The binder in this story covers a patch of a bacterial enzyme where a glycine-rich loop, edged with acidic residues, meets helices carrying both positive and negative charges. The enzyme is a fructose-6-phosphate aldolase of the TalC/MipB family, and the binder is an antibody Fv, a heavy-chain and a light-chain variable domain. Every structure and every outcome below was computed; nothing was measured in a laboratory.

Target sequence: MHTLASQGIKTNVTLIFSVAQGLMAAKSGATYISPFVGQLDDGGNEGLKLIRDLRTVMDNYGFSTEIIASSLRTIKDVEEVAIASSHIAAIPEALIPSLWEHALTTEGIAQYTRDWGNMNGPT
Starting binder, heavy chain then light chain: VH: QVQLQQPGSELVRPGASVKLSCKASGYDFKLSYTHWVKQRPGQGLEWIGNIMPYDRSTNYNEKFKRKATLTVDTSSNTAYMELSSLTSEDSAVYFCTVGGLSYWGQGTSVTVSS VL: DVVMTQTPLSLPVSLGDQASISCRSSQSVESDYGFNYLHWYLQKPGQSPKLLIYKADYLDSGVPDRFSGSGSGTDFTLKISRVEAEDLGVYFCSQTYNGSFTFGGGTKLEIK

In silico complex, binder last:
């Protein structure tokens, strides 16, 4: 969906790789921004740091834009994006069985999640 | 399934340049870093650099900044590495790899021969 | 540069033995969030490296569970509980922390 949010349409600005990109999307009225944790890590740029920095910016400016942490590969990724204060996590279907086992073992770190159908996996 | 196709070998003369290809399939090429790695016979692995096809940004190992040039052709899902001013020290196997070094091509053996 | 040092350089074994390979980094490869950006590969003669373990202790898809990884910060270990013939080859560790990509020198696992 394009970012013509001036008509009240909910938008998700994907492909967020920097704080500046996230800030610009939020100032343009984006409903969601989707940082790509796995791709950032693959390039040597720590994806969790971006999640935390984006959340700080959203809170500092009082934006209502929510972060969808995307391209997650492991249960630890899911847990750590929750700790980094991501609003939403896009969980690949392959992780769901392991997440269920882990949540029962660790007293269920609960976070609102959405599976966006990331079919490419952690690349 | 992720696939990276590289030519098996290249024979080149000293002082020349060679452009190595890495044709990708089975993943989103535009949104994935392609990395290049050198392996000389009996030597370890050396990271050369990477490129993000989406914005064509590159990062290079300082040792290779004046040796290697990384490019992509997004219409053919192909990454390229050009090696310039070849010497015998450039004789090696060169791999392309994606997914944070998770999936590797079969490598191209470059032989620099006088 | 982050220097990765593997020991031993050569590890002769009998089939069925346990094997243990060490990798040490000159700087921590652990993020502020507890991820260790340390990975293990097996390279057989004439082949490309194959990922076995990523982020210190996560097995790649299809890797047998006789492989395991452990460690944090600067000190990491790959273990094989029962060596099989298909496990023979050269093992590399690598680190991918914060834009730096370096490899250990390799450990050759071979039949004694």
């Amino acid at each position: 969906m394009h970012t013509l949010a001036s008509q009240g349409i909910k938008t998700n600005v994907t492909l967020i790789f920097s704080v500046a990109q996230g800030l610009m999307a939020a100032k343009s009225g984006a409903t969601y921004i989707s940082p790509f944790v796995g791709q950032l890590d693959d390039g040597g740029n720590e994806g969790l740091k971006l999640i935390r920095d984006l959340r700080t910016v959203m809170d500092n400016y009082g934006f209502s834009t929510e972060i969808i942490a995307s391209s997650l590969r492991t249960i630890k990724d899911v847990e750590e994006v929750a700790i980094a204060s991501s609003h939403i996590a896009a969980i690949p279907e392959a992780l769901i069985p392991s997440l269920w086992e882990h949540a029962l073992t660790t007293e269920g770190i609960a976070q609102y999640t959405r599976d966006w159908g990331n079919m490419n996996g952690p690349t | 399934q992720v696939q990276l196709q590289q030519p098996g070998s290249e024979l080149v003369r000293p002082g020349a340049s060679v452009k190595l290809s890495c044709k990708a399939s089975g993943y989103d090429f535009k949104l994935s870093y392609t990395h290049w790695v050198k392996q000389r016979p009996g030597q370890g692995l050396e990271w050369i650099g990477n490129i993000m096809p989406y914005d064509r940004s590159t990062n290079y190992n300082e040792k290779f900044k004046r040796k290697a040039t990384l490019t992509v052709d997004t219409s053919s899902n192909t990454a390229y590495m050009e090696l310039s001013s070849l010497t015998s020290e450039d004789s090696a196997v060169y791999f392309c790899t994606v997914g944070g070094l998770s999936y590797w091509g079969q490598g191209t053996s470059v032989t620099v021969s006088s | 540069d982050v220097v990765m040092t593997q020991t031993p350089l050569s590890l002769p074994v009998s089939l069925g033995d346990q094997a243990s390979i060490s990798c040490r980094s000159s700087q921590s490869v652990e993020s502020d969030y507890g991820f260790n950006y340390l990975h293990w590969y097996l390279q057989k003669p004439g082949q490309s490296p194959k990922l076995l373990i990523y982020k210190a202790d996560y097995l790649d898809s299809g890797v047998p569970d006789r492989f395991s990884g452990s460690g944090s910060g600067t000190d990491f270990t790959l273990k094989i509980s029962r060596v099989e013939a298909e496990d023979l080859g050269v093992y590399f560790c690598s680190q991918t922390y914060n834009g730096s990509f370096t490899f250990g020198g390799g450990t050759k696992l071979e039949i004694k």

Residues are numbered sequentially along each chain. In the starting model, heavy-chain Tyr33 lay against target Gly43 and hydrogen-bonded to Asn45, while heavy-chain Leu31 and Tyr54 touched target Leu15. On the other side, light-chain Tyr33 and Phe35 covered helical residues including target Leu48, and light-chain Lys55 formed salt bridges with target Asp41 and Asp77. This was the first incumbent.

## Design 1: G100N, F35W and F101H

This design combined heavy-chain G100N (CDR-H3) with light-chain F35W (CDR-L1) and F101H (CDR-L3). Gly100 made a backbone hydrogen bond to target Asp42. Phe35 lay against target Leu48, Lys76, Asp77 and Glu80, and Phe101 against Gly43 and Gly44.

Once these three substitutions were adopted, the binder was predicted to bind the target far more loosely, so the incumbent stayed. The model gave no reliable placement for the new side chains. Tryptophan's extra bulk at light-chain position 35 may have been hard to fit, but the three changes cannot be separated.

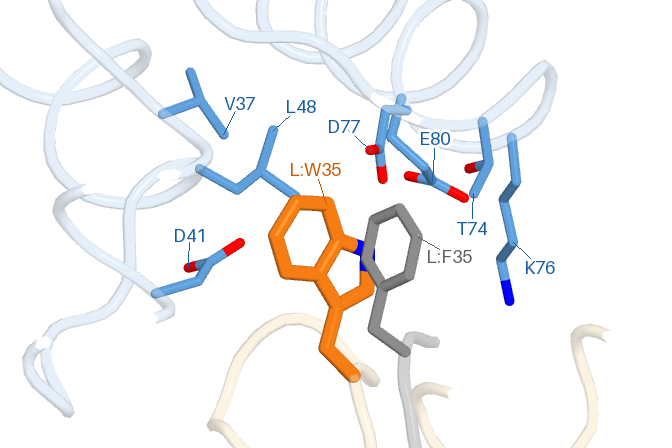
Light-chain F35W, with the old side chain in gray, the new one in orange and target residues, including Leu48, Lys76, Asp77 and Glu80, in blue. Throughout, dashed lines are the polar contacts of just the one model drawn; the text goes by what most predictions agree on, which may be fewer bonds.

## Design 2: T96I, G99P and F101Y

All three substitutions fell in CDR-L3 of the light chain. Thr96 only grazed target Gly44, Gly99 shared a backbone-to-backbone hydrogen bond with that same glycine, and Phe101 rested on Gly43 and Gly44.

Within the binding region, T96I, G99P and F101Y together were predicted to disfavor binding strongly. The incumbent was kept. The new contacts could not be trusted; one possible reason is that proline stiffened a loop that needed its original shape.

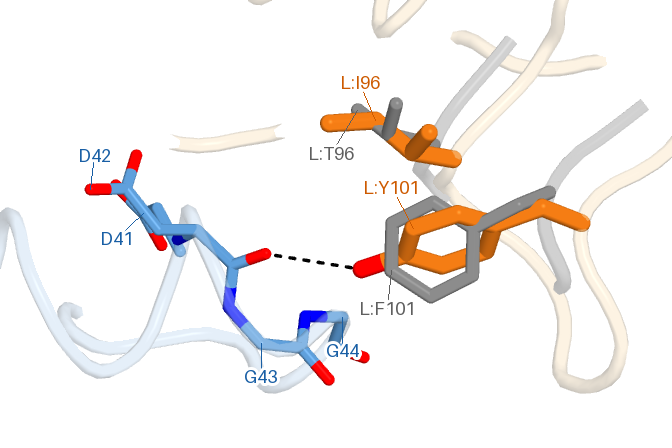
Light-chain F101Y and T96I beside target Asp41, Asp42, Gly43 and Gly44.

## Design 3: Y33H, G99Y and D32L

Here heavy-chain Y33H (CDR-H1) and G99Y (CDR-H3) joined light-chain D32L (CDR-L1). Tyr33 touched target Gly43 and hydrogen-bonded to Asn45. Gly99 and Asp32 had only glancing contact, with target Asp42 and Glu46 respectively.

The annotation for this trio read: probably a much worse binder, as predicted. The incumbent carried on. With the new side chains poorly defined, the contacts neither explain the result nor single out a culprit.

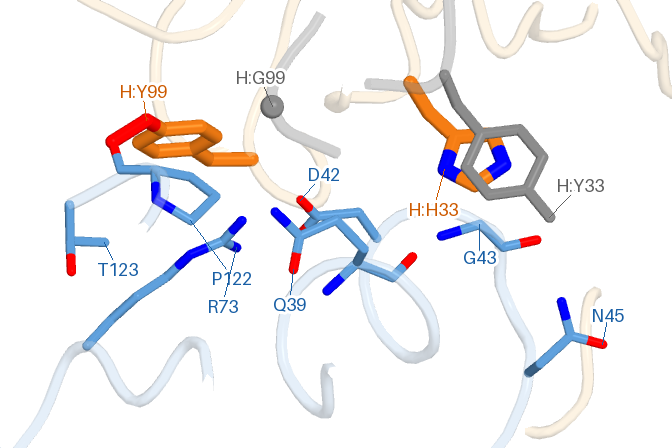
Heavy-chain Y33H and G99Y near target Asp42, Gly43, Asn45 and Arg73.

## Design 4: Y103Q, Y33W and F101Q

Heavy-chain Y103Q (CDR-H3) came with light-chain Y33W (CDR-L1) and F101Q (CDR-L3). Heavy-chain Tyr103 had no lasting target contact. Light-chain Tyr33 covered target Leu48, Lys49 and Arg52, with a hydrogen bond to Arg52, and Phe101 sat on Gly43 and Gly44.

Carrying these substitutions, the complex was predicted to be far less stable than the incumbent, which remained in place. No dependable new contacts emerged. Replacing the Phe101 ring with a polar, non-aromatic glutamine may have contributed.

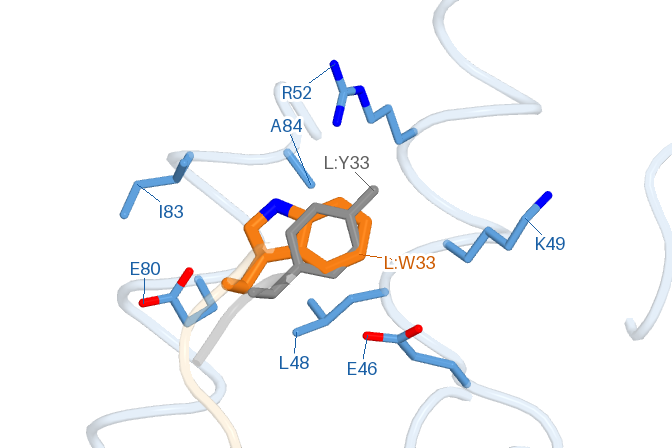
Light-chain Y33W near target Glu46, Leu48, Lys49 and Arg52.

## Design 5: D28Y, Y33Q and G99S

This design held heavy-chain D28Y (CDR-H1) and light-chain Y33Q (CDR-L1) and G99S (CDR-L3). Asp28 just brushed target Asn120. Light-chain Tyr33 still covered Leu48, Lys49 and Arg52, and Gly99 still had its backbone bond to Gly44.

Once the three were adopted, the binder was predicted to bind more loosely, a plain loss, and the incumbent stood. The modelled positions were again uncertain. Glutamine lacks the aromatic ring that had covered the helix, which may be part of the reason.

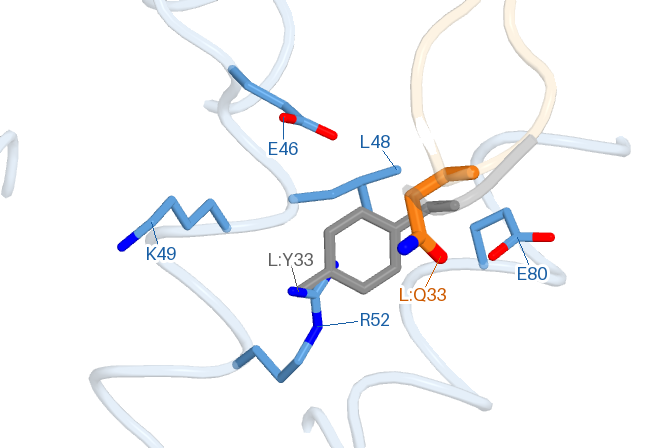
Light-chain Y33Q near target Leu48, Lys49 and Arg52.

## Design 6: K55R, Y97N and F101L

All three changes were in the light chain: K55R in CDR-L2, and Y97N and F101L in CDR-L3. Lys55 bridged target Asp41 and Asp77, Tyr97 skimmed Glu46, and Phe101 rested on Gly43 and Gly44.

Within the binding region, this combination was predicted to disfavor binding strongly, leaving the incumbent unchanged. Its side chains had no trustworthy placement. Since arginine keeps lysine's positive charge, lost charge is not an obvious explanation; losing the aromatic ring at 101 is one possibility.

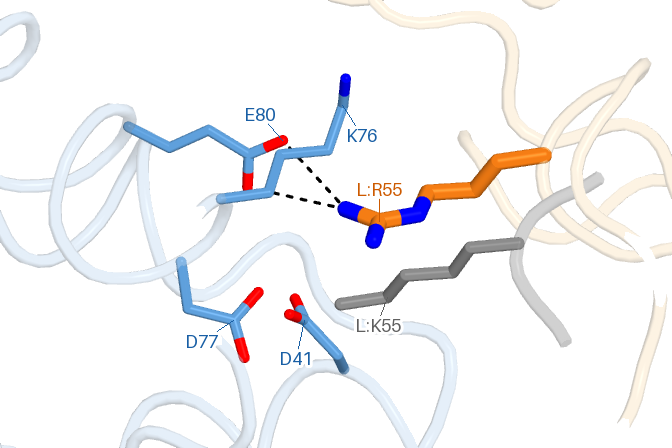
Light-chain K55R near target Asp41, Lys76, Asp77 and Glu80.

## Design 7: D55L

A single substitution this time, heavy-chain D55L in CDR-H2. Asp55 had no steady contact with the target.

The annotation for D55L: probably a better binder, by prediction, and it became the new incumbent. Leu55 now lay against target Phe17, and heavy-chain Met52 and Tyr54 reached Phe17 too, although light-chain Tyr33 lost its hydrogen bond to Arg52. The likely reason is that a greasy side chain suits Phe17 better than a charged one.

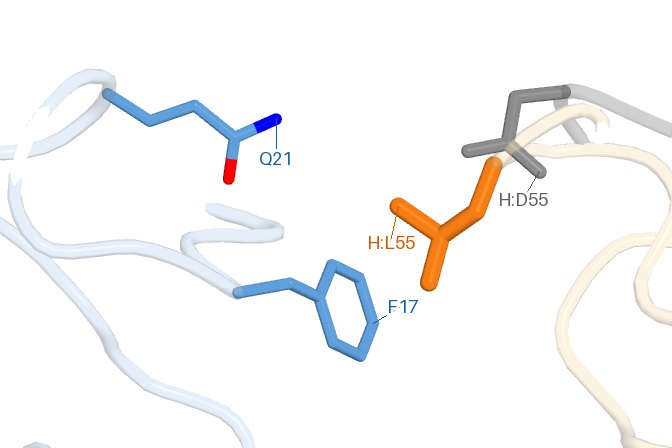
Heavy-chain D55L beside target Phe17 and Gln21.

## Design 8: G100L, Y37E and N98T

With Leu55 in place, heavy-chain G100L (CDR-H3) was combined with light-chain Y37E (CDR-L1) and N98T (CDR-L3). Gly100 made its backbone bond to target Asp42, Tyr37 lay against Glu46, and Asn98 lightly touched Gly44.

Carrying the trio, the complex was predicted to be far less stable than the incumbent, which was retained. The new contacts were not resolved with confidence. Glu37 would bring negative charge towards the target's own Glu46, a plausible source of repulsion.

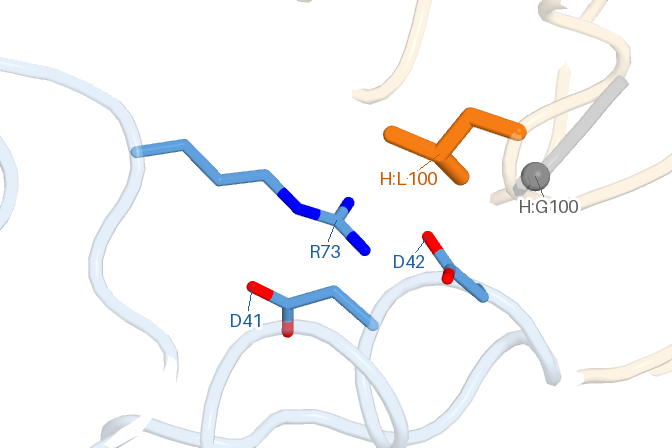
Heavy-chain G100L near target Asp41, Asp42 and Arg73.

## Design 9: Y97R, G99S and F101D

This was another CDR-L3 set on the light chain. Tyr97 grazed target Gly44 and Glu46, Gly99 held its backbone bond to Gly44, and Phe101 covered Gly43 and Gly44.

Once Y97R, G99S and F101D were adopted, the binder was predicted to bind more loosely, so the incumbent survived. Arg97 did form a salt bridge with Glu46, but Ser99 merely skimmed Gly44 and Asp101 had no steady contact. The new charge pair probably did not make up for losing the Phe101 ring and its neighbor's bond.

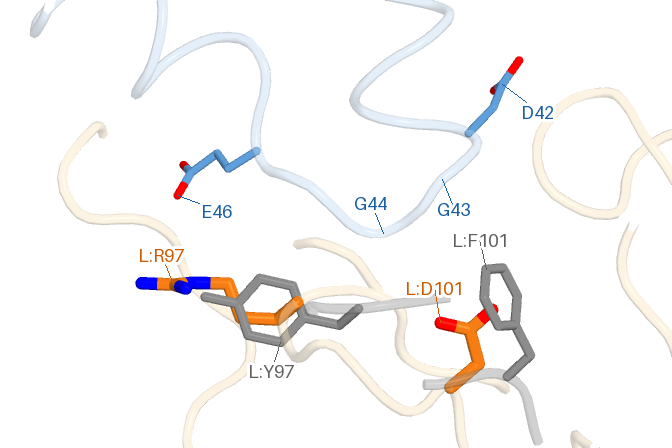
Light-chain F101D and Y97R near target Asp42, Gly43, Gly44 and Glu46.

## Design 10: L31I, M52F and F35I

Heavy-chain L31I (CDR-H1) and M52F (CDR-H2) were joined by light-chain F35I (CDR-L1). Leu31 touched target Leu15, Met52 touched Phe17, and Phe35 covered Leu48, Lys76 and Glu80.

Within the binding region, these substitutions together were predicted to favor binding, and the design became the incumbent. Ile31 reached Phe36 as well as Leu15, Phe52 stayed on Phe17, and Ile35 kept only Glu80. An aromatic ring at heavy-chain 52 may suit Phe17, though credit cannot be divided among the three.

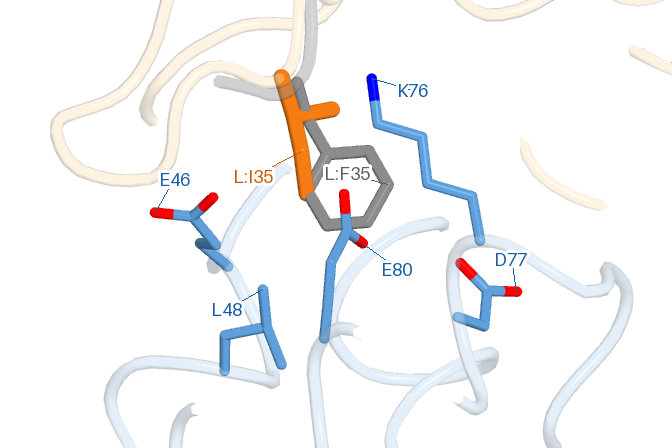
Light-chain F35I near target Leu48, Lys76, Asp77 and Glu80.

## Design 11: G26E, Y54G and L55Q

All three substitutions were in the heavy chain, G26E in CDR-H1 and the others in CDR-H2. Gly26 brushed target Thr123, Tyr54 lay against Leu15 and Phe17, and Leu55 against Phe17.

The annotation for this set: probably a worse binder, as predicted. The incumbent held. Glu26 and Gly54 had no steady contact, Gln55 only skimmed Gln21, and the whole pose shifted. Losing greasy cover over Leu15 and Phe17 is the likely reason.

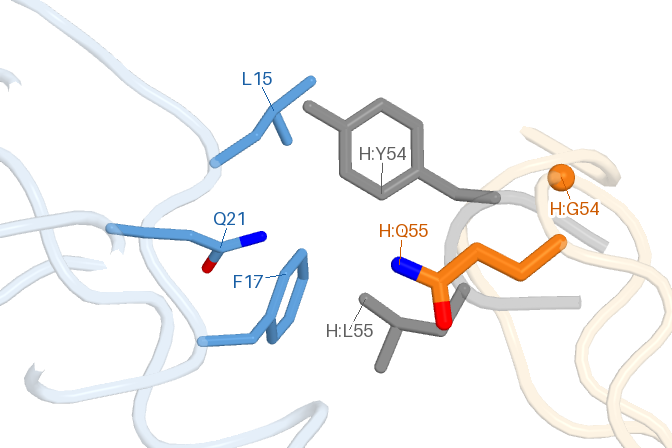
Heavy-chain Y54G and L55Q near target Leu15, Phe17 and Gln21.

## Design 12: Y54P, Y37A and F101M

Heavy-chain Y54P (CDR-H2) was paired with light-chain Y37A (CDR-L1) and F101M (CDR-L3). Tyr54 touched target Leu15 and Phe17, Tyr37 lay against and hydrogen-bonded to Glu46, and Phe101 covered Gly43 and Gly44.

Carrying all three, the complex was predicted to be less stable than the incumbent, which stayed. Pro54 kept Phe17 but lost Leu15, Met101 kept only Gly43, and Ala37 touched nothing steadily. The pose moved, and heavy-chain Tyr33 gained a hydrogen bond to Asn45. Alanine is probably too small to replace Tyr37's contact.

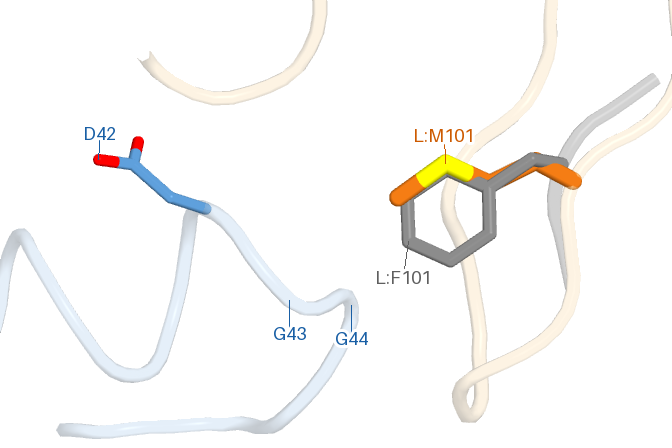
Light-chain F101M near target Asp42, Gly43 and Gly44.

## Design 13: T58I, G99Y and Y54T

Heavy-chain T58I (CDR-H2) and G99Y (CDR-H3) came with light-chain Y54T (framework). Thr58 had no steady contact, Gly99 grazed target Asp42 and Arg73, and light-chain Tyr54 lay against Thr74.

Once the trio was adopted, the binder was predicted to bind more tightly, and it became the incumbent. Tyr99 now rested on Arg73, while Ile58 and Thr54 had no steady contact. An aromatic ring against a positively charged arginine is often favorable and may have helped, but no single change was isolated.

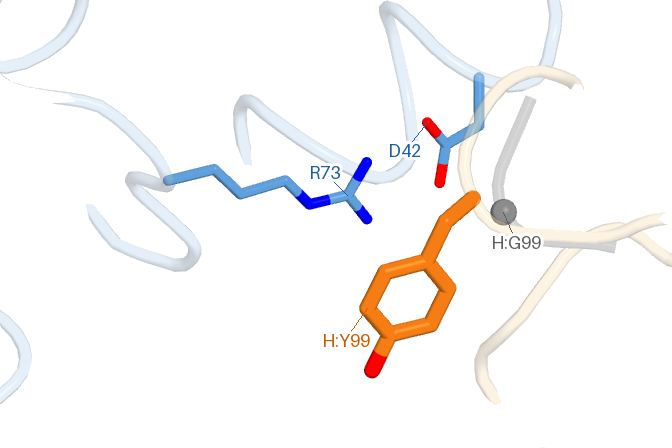
Heavy-chain G99Y near target Asp42 and Arg73.

## Design 14: G99L

Light-chain G99L in CDR-L3 was tried alone. Gly99 shared its backbone hydrogen bond with target Gly44.

Within the binding region, G99L was predicted to have a roughly neutral influence on binding, so the incumbent was not replaced. Leu99 lost that bond and only skimmed Gly43, and light-chain Tyr58 lost contact with Lys76. The contacts do not show what offset these losses.

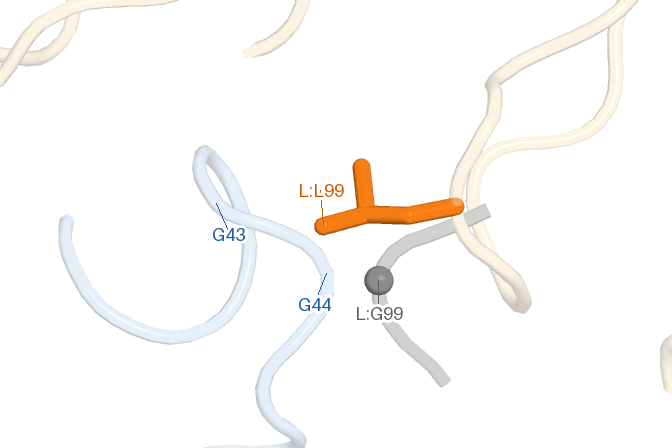
Light-chain G99L near target Gly43 and Gly44.

## Design 15: G100Y, Y58Q and F101Y

Heavy-chain G100Y (CDR-H3) was combined with light-chain Y58Q (CDR-L2) and F101Y (CDR-L3). Gly100 had its backbone bond to target Asp42, Tyr58 lay against Thr74 and Lys76, and Phe101 against Gly43.

The annotation for the three: probably a worse binder, by prediction. The incumbent remained. Yet Tyr100 kept the backbone bond and touched Asp41 and Asp42, Gln58 kept its neighbors and hydrogen-bonded to Thr74, and Tyr101 hydrogen-bonded to the backbone of Asp42 and Gly44. These contacts do not explain the loss.

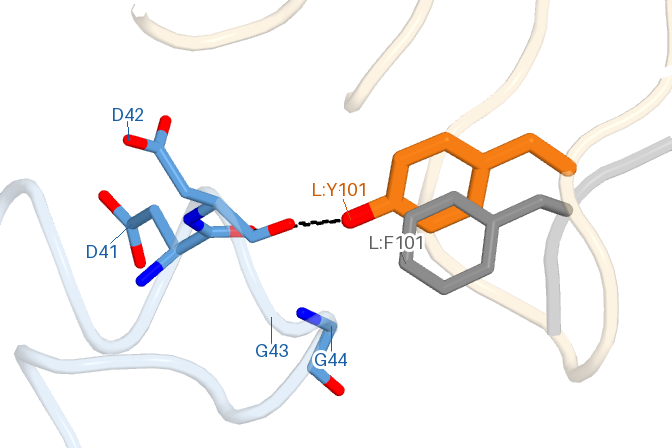
Light-chain F101Y near target Asp41, Asp42, Gly43 and Gly44.

## Design 16: Y33L, Y54F and Y99R

Three heavy-chain tyrosines changed: Y33L (CDR-H1), Y54F (CDR-H2) and Y99R (CDR-H3). Tyr33 lay against target Asp42 and Gly43, Tyr54 against Leu15 and Phe17, and Tyr99 against Arg73.

Carrying them, the complex was predicted to be about as stable as the incumbent, which therefore stayed. Leu33 touched Gln39 and Asp42, Phe54 kept both its contacts, and Arg99 sat against Arg73 despite their like charges. Ile31 lost Phe36. Phe54 keeps the aromatic ring, which may be why its lost hydroxyl did little visible harm.

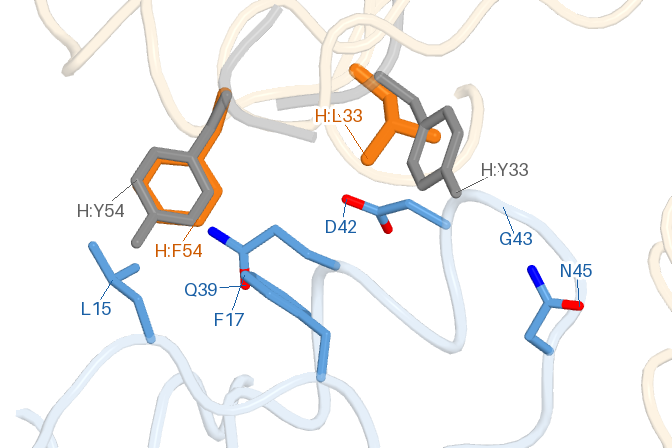
Heavy-chain Y33L and Y54F near target Leu15, Phe17, Gln39, Asp42 and Gly43.

## The final design

The overall best was the incumbent set by design 13, predicted to bind far better than the start. It carries heavy-chain L31I, M52F, D55L, T58I and G99Y, and light-chain F35I and Y54T.

Final binder, heavy chain then light chain: VH: QVQLQQPGSELVRPGASVKLSCKASGYDFKISYTHWVKQRPGQGLEWIGNIFPYLRSINYNEKFKRKATLTVDTSSNTAYMELSSLTSEDSAVYFCTVYGLSYWGQGTSVTVSS VL: DVVMTQTPLSLPVSLGDQASISCRSSQSVESDYGINYLHWYLQKPGQSPKLLITKADYLDSGVPDRFSGSGSGTDFTLKISRVEAEDLGVYFCSQTYNGSFTFGGGTKLEIK

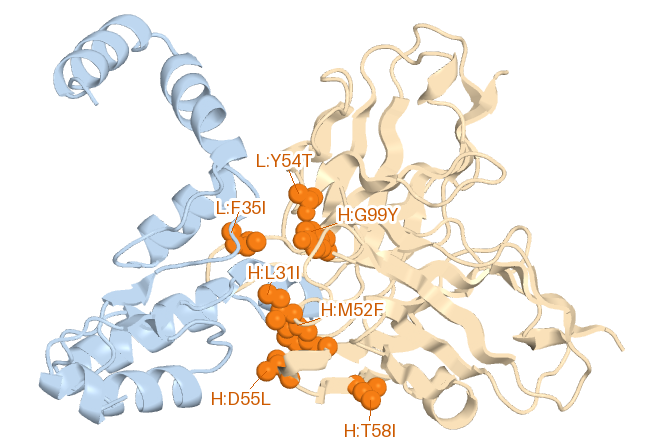
The whole final complex, with the target in pale blue, the binder in pale orange and the side chains that differ from the start as orange spheres.

## What this target wants from a binder

The predictions favor a greasy heavy-chain patch over target Leu15, Phe17 and Phe36. Position 55 gives the clearest lesson: leucine alone improved on aspartate. Isoleucine at 31 and phenylalanine at 52 fit the same pattern, though they arrived together. An aromatic at 54 looks suitable, while glycine and proline appeared only in losing combinations.

Heavy-chain 99 can carry tyrosine against Arg73, but its success depended on its companions. Heavy-chain Gly100 is best left alone: asparagine, leucine and tyrosine all came in losing sets.

On the light chain, the predictions favor keeping Phe101, since every replacement lost, always in company. Tyr33 and Tyr37 also look worth keeping beside the helix and Glu46, and acidic side chains facing Glu46 are best avoided. Lys55 suits Asp41 and Asp77. Isoleucine is acceptable at 35, and position 99 tolerates leucine, so its backbone bond seems dispensable.